The target is a CopG domain DNA-binding protein from cyanobacteria (Cyanophyceae). Its site is largely helical, mixing nonpolar side chains with charged and polar ones beside a short stretch of loop. The binder is a nanobody with three binding loops, CDR1 to CDR3.

Target sequence: MSTSITLNLPDQLYRRAQNLAQLINRDINDILIEAINLSFIQTEDLSRVDSLSDQEVIRLTQLEMEPNQDERLSQLLEQQQAGLLNDTERGELWSLMQIYQTLLLQKAQGLNEAVHRGLIQPLSS

Starting nanobody sequence: QLQLVESGGGLVQAGGSMRLSCAASRNVAIAEMGWHRQAPGKQRELVAKILFGVPDYADSVKGRFTISRDNTKNTVYLQMNSLKVEDTAVYYCAARKPLRVGDYWGQGTQVTVSS

The two are predicted to dock like this:
């Protein structure tokens, strides 16, 4: 089930998305959909860290990547190092790296807030 | 299973330089890599760490030590300059995936700085 919308993209955004789509052999719509999903994850969690309960902040300090995504990311990184990625796999690696970096940012913000509130000790050693 | 092997330690005169290497048995591109040290009778302490090319250093080594990594060789380096007697310790390589539980440690390499 999907809903259709029509967008007018600024030229430089369109060209960046088109270049990435061609580079990794993906449809430009899929690239745009993935970027939108990542933006929602970032915006929802990021804008509210200082308003979270202590328990919610502690949960951010314990964030982990989903095991299936972590294992797949590891496999793709090994294949990249060996020079064995095809175009589809390069796109998958790029997407998983965006998820990884988003989670890492959220965890770092949680850790910083937890130290600020005195819920954990600063990492000094 | 990830294994870490340190090398490059030994005896060096104060004021001298030494480079430590840590070879990882698997890809560590997304891991936080670091060096820790433990002097006799003291607790293990962080020396330097690096994640996605961003280093962080303990105050006692800033300006003298440099951490770097070569992901094509799965290797992390610690360049130690202007060494002091108080830098004498066993140096351990560590790896941590920030989004996974668990740390990996090497067996350590001795660095001895003589006056």
């Amino acid at each position: 089930m999907s809903t259709s919308i029509t967008l007018n993209l600024p030229d430089q955004l369109y060209r960046r998305a088109q270049n990435l789509a061609q580079l990794i052999n993906r449809d430009i719509n899929d690239i745009l959909i993935e970027a939108i999903n990542l933006s929602f994850i970032q915006t929802e969690d990021l804008s509210r860290v200082d308003s979270l309960s202590d328990q919610e902040v502690i949960r951010l300090t314990q964030l982990e990547m989903e095991p299936n995504q972590d294992e797949r990311l590891s496999q793709l990184l090994e294949q990249q190092q060996a020079g064995l990625l095809n175009d589809t796999e390069r796109g998958e690696l790029w997407s998983l790296m965006q998820i990884y970096q988003t989670l890492l940012l959220q965890k770092a913000q949680g850790l910083n807030e937890a130290v600020h509130r005195g819920l954990i000790q600063p990492l000094s050693s | 299973q990830l294994q870490l092997v340190e090398s490059g330690g030994g005896l060096v005169q104060a004021g001298g330089s030494m480079r430590l290497s840590c070879a990882a048995s698997r890809n560590v591109a997304i891991a936080e890599m670091g060096w820790h040290r433990q002097a006799p009778g003291k607790q293990r302490e962080l020396v330097a760490k690096i994640l996605f090319g961003v280093p962080d250093y303990a105050d006692s080594v800033k300006g003298r030590f440099t951490i770097s990594r070569d992901n094509t060789k799965n290797t992390v380096y610690l360049q130690m300059n202007s060494l002091k007697v108080e830098d004498t310790a066993v140096y351990y390589c560590a790896a941590r995936k920030p989004l996974r539980v668990g740390d990996y440690w090497g067996q350590g390499t001795q660095v001895t700085v003589s006056s």

Residues are numbered sequentially along each chain, not by an antibody scheme. Structures and outcomes are computed rather than measured, so every verdict on binding is a prediction from a modelled interface. Each variant makes one replacement in the parent sequence, meaning the best nanobody so far, and is compared with it.

What binding outcome is expected for p.Ile30Leu, in CDR1? Binding is predicted to improve, and this variant becomes the parent sequence. Like isoleucine, leucine rests against target Leu73, Leu77, Met97 and Tyr100, though the backbone hydrogen bond to Tyr100 disappears. Elsewhere, binder Arg26, Thr72 and Val101 gain contacts with target Glu71, Gln81 and Glu64, respectively, while binder Phe52 leaves Tyr100. Leucine branches farther from the backbone, which may let the loop settle better on this nonpolar patch.

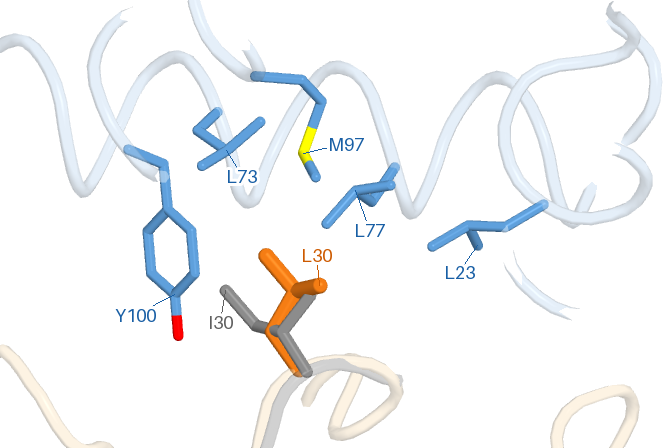
The p.Ile30Leu site, with the old binder laid onto the new pose, shows the old side chain in gray, the new one in orange, and target Leu23, Leu73, Leu77, Met97 and Tyr100 in blue. Dashes in these pictures mark polar contacts in a single prediction; the text goes by what most predictions agree on, which may be fewer bonds.

How does the CDR3 variant p.Arg100Leu bind compared with the parent sequence? It is predicted to bind more weakly, so arginine stays. Binder Arg100 lies against target Asp70 and forms a salt bridge with it. Leucine still touches Asp70 but cannot pair with its charge, suggesting that contact alone is not enough here.

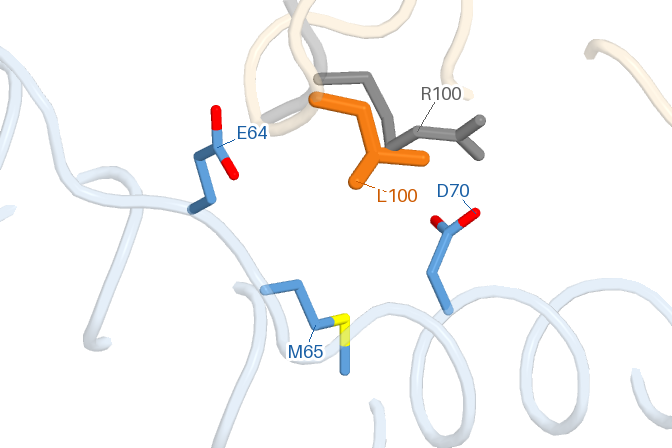
The replacement p.Arg100Leu is shown with target Glu64, Met65 and Asp70.

Does p.Val54Trp, in CDR2, make a stronger binder, a weaker binder or no difference? The prediction is essentially no difference, and valine is retained. Neither residue makes a lasting contact with the target, so the large aromatic ring probably adds little buried surface.

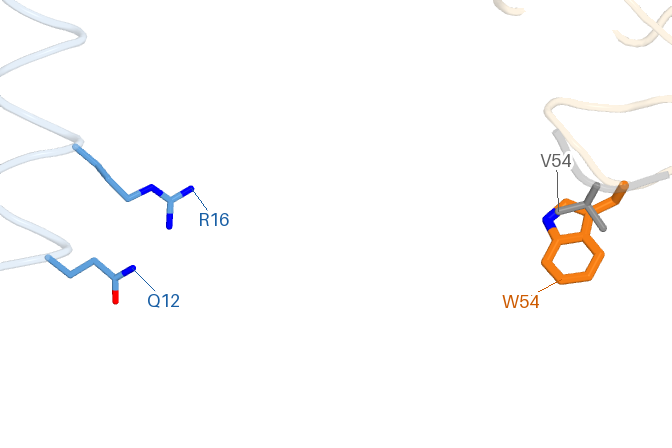
The replacement p.Val54Trp is shown with target Gln12 and Arg16.

What affinity change is expected for p.Leu99Ile, in CDR3? A large decrease is predicted, and the parent sequence stands. Binder Leu99 nestles among target Glu64, Met65, Tyr100, Leu103 and Leu104, with a hydrogen bond between its backbone and that of Met65. Isoleucine keeps all of this except the Glu64 contact, and binder Leu30 gains a backbone hydrogen bond to target Tyr100. These modest shifts hardly explain so large a penalty, though branching next to the backbone may fit this pocket poorly.

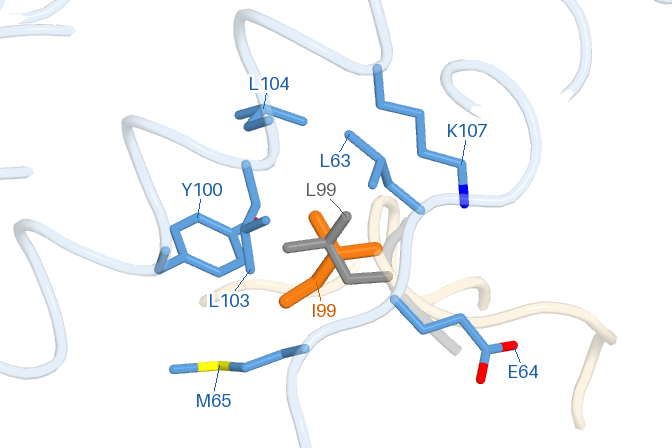
Target Glu64, Met65, Tyr100, Leu103 and Leu104 are drawn around p.Leu99Ile.

Is p.Phe52Ile, in CDR2, worth making? Not for binding, which is expected to stay about the same, so phenylalanine remains. Both residues hydrogen-bond through the backbone to target Asn19, and isoleucine trades contact with target Leu23 for Asn19 and Leu20. Binder Asn27 parts from target Leu77, and binder Thr72 and Asn74 lose hydrogen bonds to target Gln81. The new packing may offset these losses, or they may matter little.

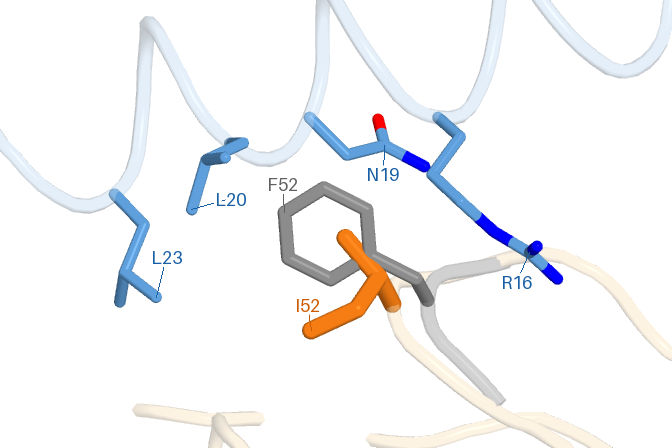
The replacement p.Phe52Ile is shown with target Arg16, Asn19, Leu20 and Leu23.

Relative to the parent sequence, what is the likely outcome of p.Arg26Thr, in CDR1? Predicted binding is impaired, and the replacement is dropped. Binder Arg26 forms salt bridges with target Glu71 and Glu78, whereas the short, neutral threonine finds no consistent partner. Binder Asn27 picks up target Ser74, but framework residues Asn71, Thr72 and Asn74 lose their hydrogen bonds to target Gln81. The arginine may therefore steady this whole edge of the interface.

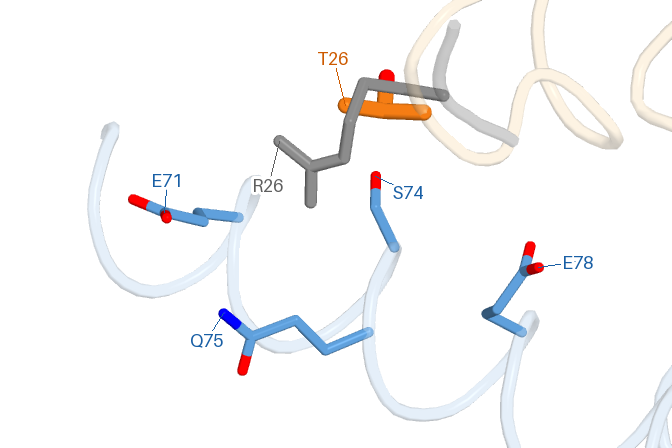
Target Glu71, Ser74, Gln75 and Glu78 appear with p.Arg26Thr.

How does binding compare when CDR1 carries p.Leu30Val? It is modelled as weaker, so leucine is kept. Valine still meets target Leu77, Met97 and Tyr100 and restores the backbone hydrogen bond to Tyr100, but no longer reaches Leu73. Binder Phe52 gains contact with Met97 and Tyr100, while binder Arg26 and Val101 let go of target Glu71 and Glu64, respectively. Valine branches early, like isoleucine, and is smaller, so both shape and reach may count against it.

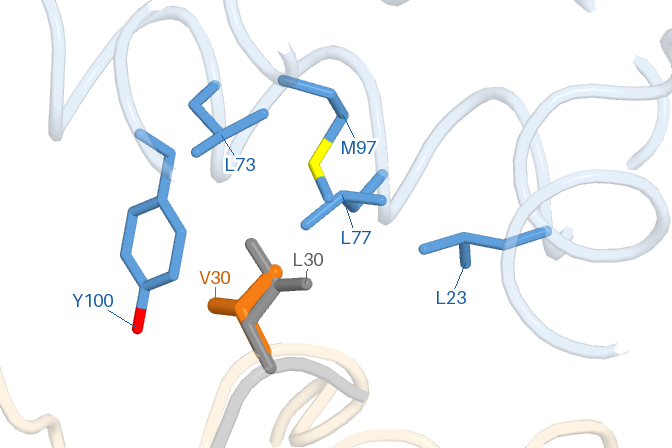
Target Leu23, Leu73, Leu77, Met97 and Tyr100 are drawn around p.Leu30Val.

Where does the CDR2 replacement p.Val54Gln belong: stronger, weaker or unchanged? Predicted binding is about unchanged, and the parent sequence stays. Glutamine offers hydrogen-bonding groups but, like valine, engages nothing on the target consistently, so its polarity seems to go unused.

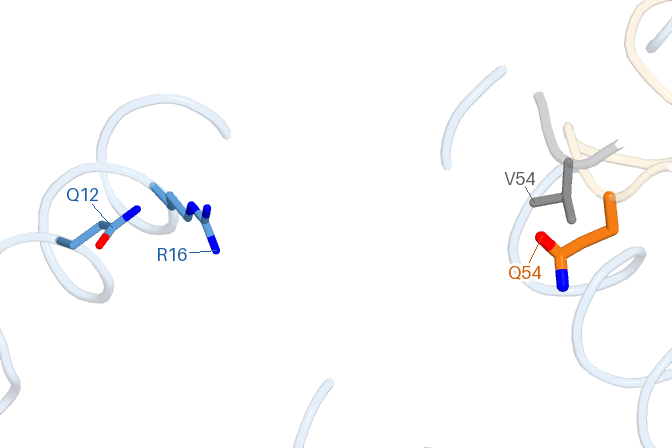
The replacement p.Val54Gln is shown with target Gln12 and Arg16.

What is expected to happen to affinity with p.Leu99Tyr, in CDR3? It is predicted to fall sharply, and the variant is set aside. No reliable binding arrangement emerges, so tyrosine's contacts cannot be stated. Its rigid ring and hydroxyl may be too much for the space leucine occupies beside target Tyr100, Leu103 and Leu104.

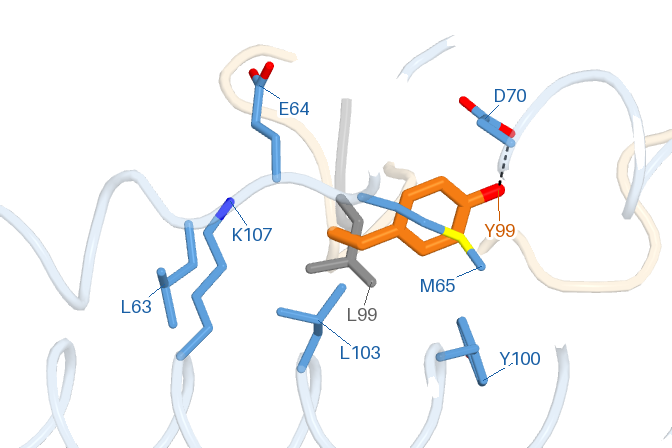
Target Glu64, Met65, Tyr100 and Leu103 appear with p.Leu99Tyr.

Would p.Leu99Pro, at the same CDR3 position, be worthwhile? Probably not, as binding is predicted to be far weaker, and leucine stays. The nanobody cannot be placed on the target with confidence. Proline lacks a backbone amide hydrogen and has little reach, so it could compromise both leucine's backbone pairing with target Met65 and its nonpolar packing.

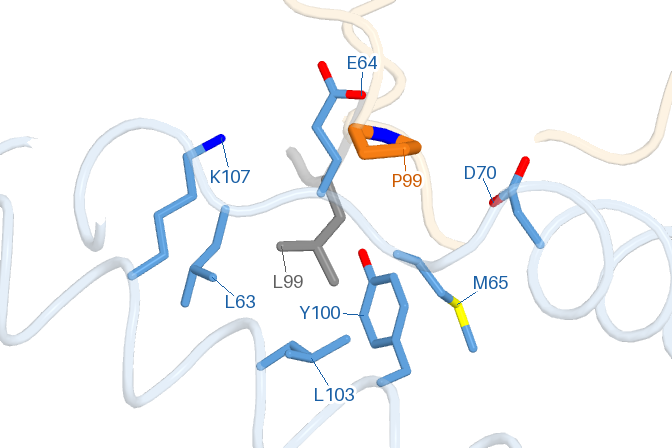
The p.Leu99Pro variant is laid onto the earlier design's pose, with target Glu64, Met65, Tyr100 and Leu103.

What binding outcome should follow from p.Lys97Gly, in CDR3? Severe impairment is predicted, so lysine is retained. Binder Lys97 forms a salt bridge with target Asp70, whereas the glycine variant has no dependable modelled complex. Removing the charge and loosening the loop could both contribute, and this replacement cannot separate them.

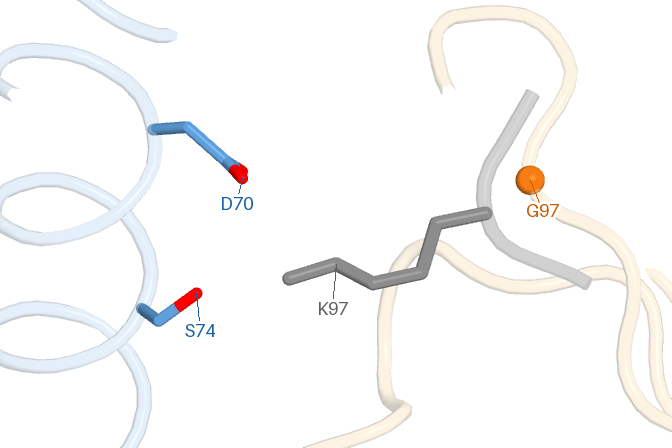
The replacement p.Lys97Gly is shown with target Asp70 and Ser74.

How does the CDR3 variant p.Leu99Trp bind next to the parent sequence? It is expected to bind far more weakly and is not carried forward. Its position on the target is too uncertain for contacts to be read. Tryptophan is hydrophobic, but its fused rings plausibly overfill the pocket between target Met65 and the helix bearing Leu103.

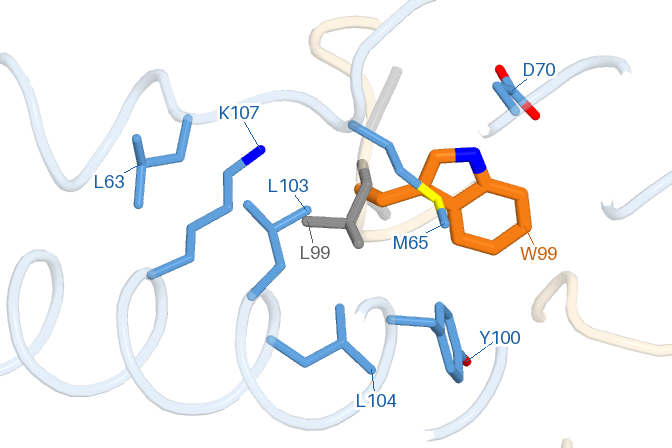
Target Met65, Tyr100, Leu103, Leu104 and Lys107 appear with p.Leu99Trp.

Does p.Val54Glu, in CDR2, strengthen binding, weaken it or leave it alone? Computed binding is much the same, so valine remains. Where valine has no regular partner, glutamate just grazes target Gln12 and Arg16. So marginal an approach to an opposite charge apparently adds little.

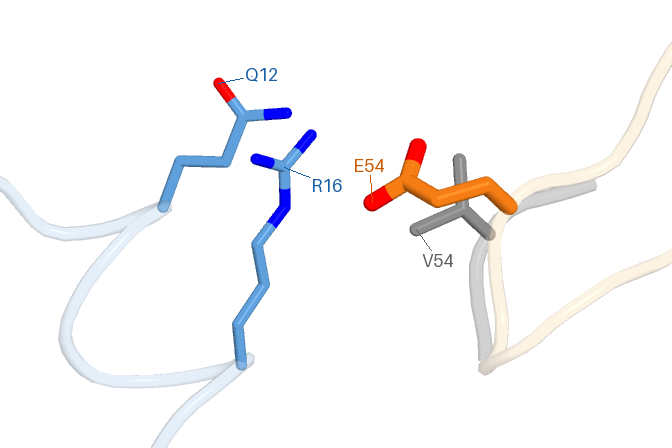
The replacement p.Val54Glu is shown with target Gln12 and Arg16.

What change in affinity is expected from p.Arg100Asn, in CDR3? A decrease is predicted, and the parent sequence holds. Asparagine only brushes target Glu64 and Asp70, giving up arginine's salt bridge. Binder Val101 also loses its backbone hydrogen bond to Glu64, although binder Leu30 gains one to target Tyr100. Since leucine also falls short here, a long, positive side chain seems to suit this acidic patch.

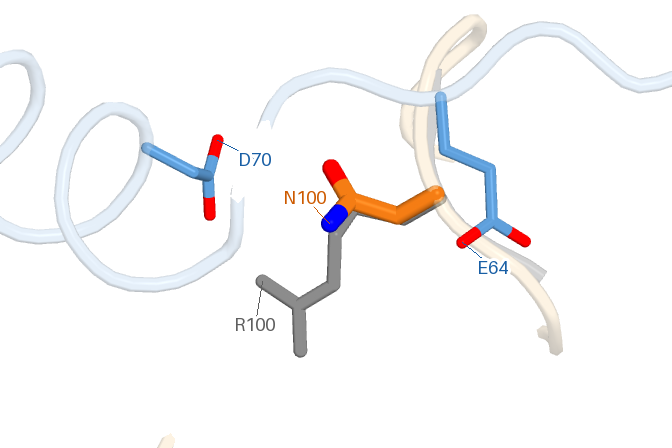
Target Glu64 and Asp70 appear with p.Arg100Asn.

Is there a case for p.Arg26Met, in CDR1? Probably not, since binding is predicted to fall, and arginine is kept. Methionine skims target Glu71 and Ser74 but cannot reproduce the salt bridges to Glu71 and Glu78. Backbone hydrogen bonds also vanish from binder Asn27 to target Glu78, and from binder Asn71 and Thr72 to target Gln81. Taken with threonine, this suggests that length does not substitute for charge.

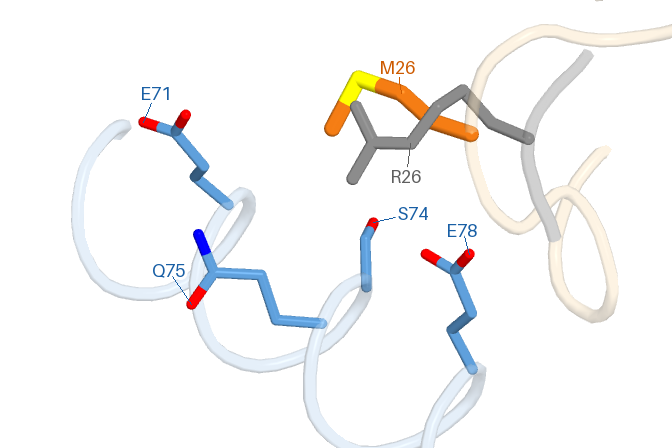
The replacement p.Arg26Met is shown with target Glu71, Ser74, Gln75 and Glu78.

What is the expected result of p.Leu99Phe, in CDR3? Binding is predicted to be greatly impaired, so leucine stays. No trustworthy arrangement is available to compare with leucine's contacts. Phenylalanine lacks tyrosine's hydroxyl yet also fares badly, which points to the ring's size or flatness more than to polarity.

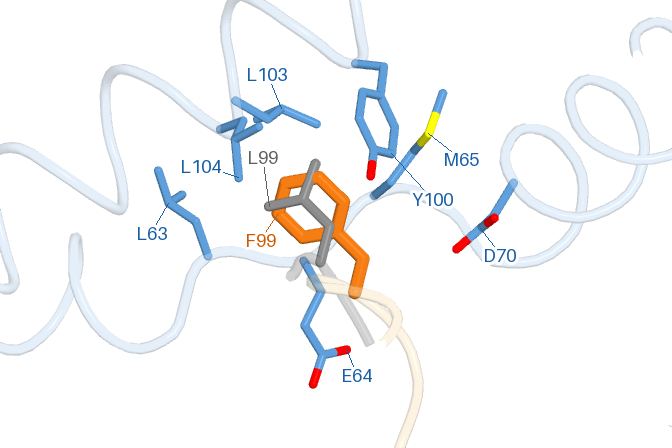
Target Glu64, Met65, Tyr100, Leu103 and Leu104 appear with p.Leu99Phe.

How does the nanobody bind with p.Leu99His in CDR3? Far more weakly than the parent sequence, by prediction, and the replacement is discarded. Its placement is again unresolved. Histidine's smaller, polar ring is presumably a poor stand-in for leucine against target Leu103 and Leu104.

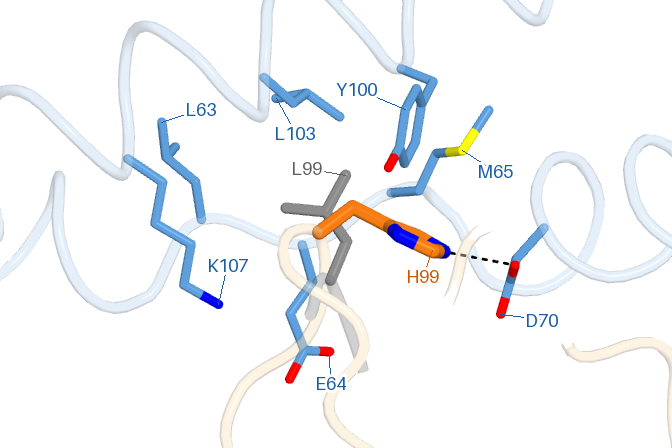
The replacement p.Leu99His is shown with target Glu64, Met65, Tyr100 and Leu103.

Is the CDR3 variant p.Val101Pro a stronger binder, a weaker one or neither? It is predicted to be much stronger and becomes the parent sequence, keeping Leu30. Proline stays against target Glu64 but gives up valine's backbone hydrogen bond to it. Next door, binder Arg100 switches its salt bridge from target Asp70 to Glu64, hydrogen-bonds to the backbone of target Met65 and leans on target Pro67. Proline's restricted backbone may hold the loop in a shape that presents this arginine better.

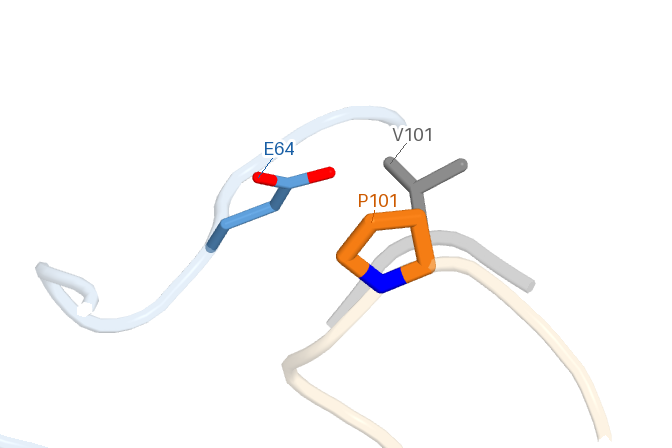
Target Glu64 is drawn beside p.Val101Pro.

With Pro101 in place, what affinity change is expected for p.Val54Glu, in CDR2? The prediction shows none to speak of, and valine is kept. In this parent sequence, binder Val54 rests against target Gln12 and Arg16. Glutamate retains the Gln12 contact and exchanges Arg16 for a salt bridge with target Arg15. The lost packing and the cost of drawing charges out of water may cancel that attraction.

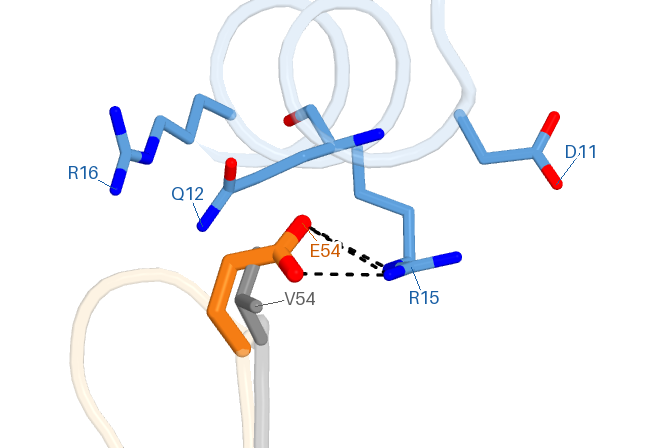
The replacement p.Val54Glu is shown with target Asp11, Gln12, Arg15 and Arg16.

The highest-ranked variant overall carries p.Ile30Leu and p.Val101Pro. Its predicted binding is far better than that of the starting nanobody, and its interface is modelled with confidence.

Final nanobody sequence: QLQLVESGGGLVQAGGSMRLSCAASRNVALAEMGWHRQAPGKQRELVAKILFGVPDYADSVKGRFTISRDNTKNTVYLQMNSLKVEDTAVYYCAARKPLRPGDYWGQGTQVTVSS

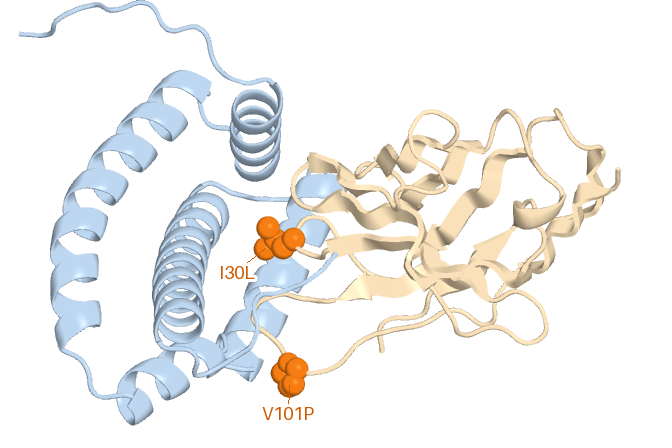
The whole final complex shows the target in pale blue and the binder in pale orange, with the side chains from p.Ile30Leu and p.Val101Pro as orange spheres.

What, then, does this target want from a binder? The predictions favor leucine at binder position 30, against target Leu23, Leu73, Leu77, Met97 and Tyr100, and at position 99, between target Met65 and the helix bearing Tyr100, Leu103 and Leu104. They favor positive side chains facing the target's acids: binder Arg26 with Glu71 and Glu78, Lys97 with Asp70, and Arg100 with Glu64. Proline is preferred at binder position 101, probably for the shape it gives CDR3. Framework hydrogen bonds to target Gln81 accompany these features, though no variant isolates their value.

CDR2 looks more tolerant, since isoleucine at binder position 52 and tryptophan, glutamine or glutamate at 54 leave predicted binding about the same. The predictions argue against isoleucine or valine at 30 and against the neutral replacements tried at 26 and 100. They argue most strongly against glycine at 97 and against every tested departure from Leu99, including its isomer isoleucine.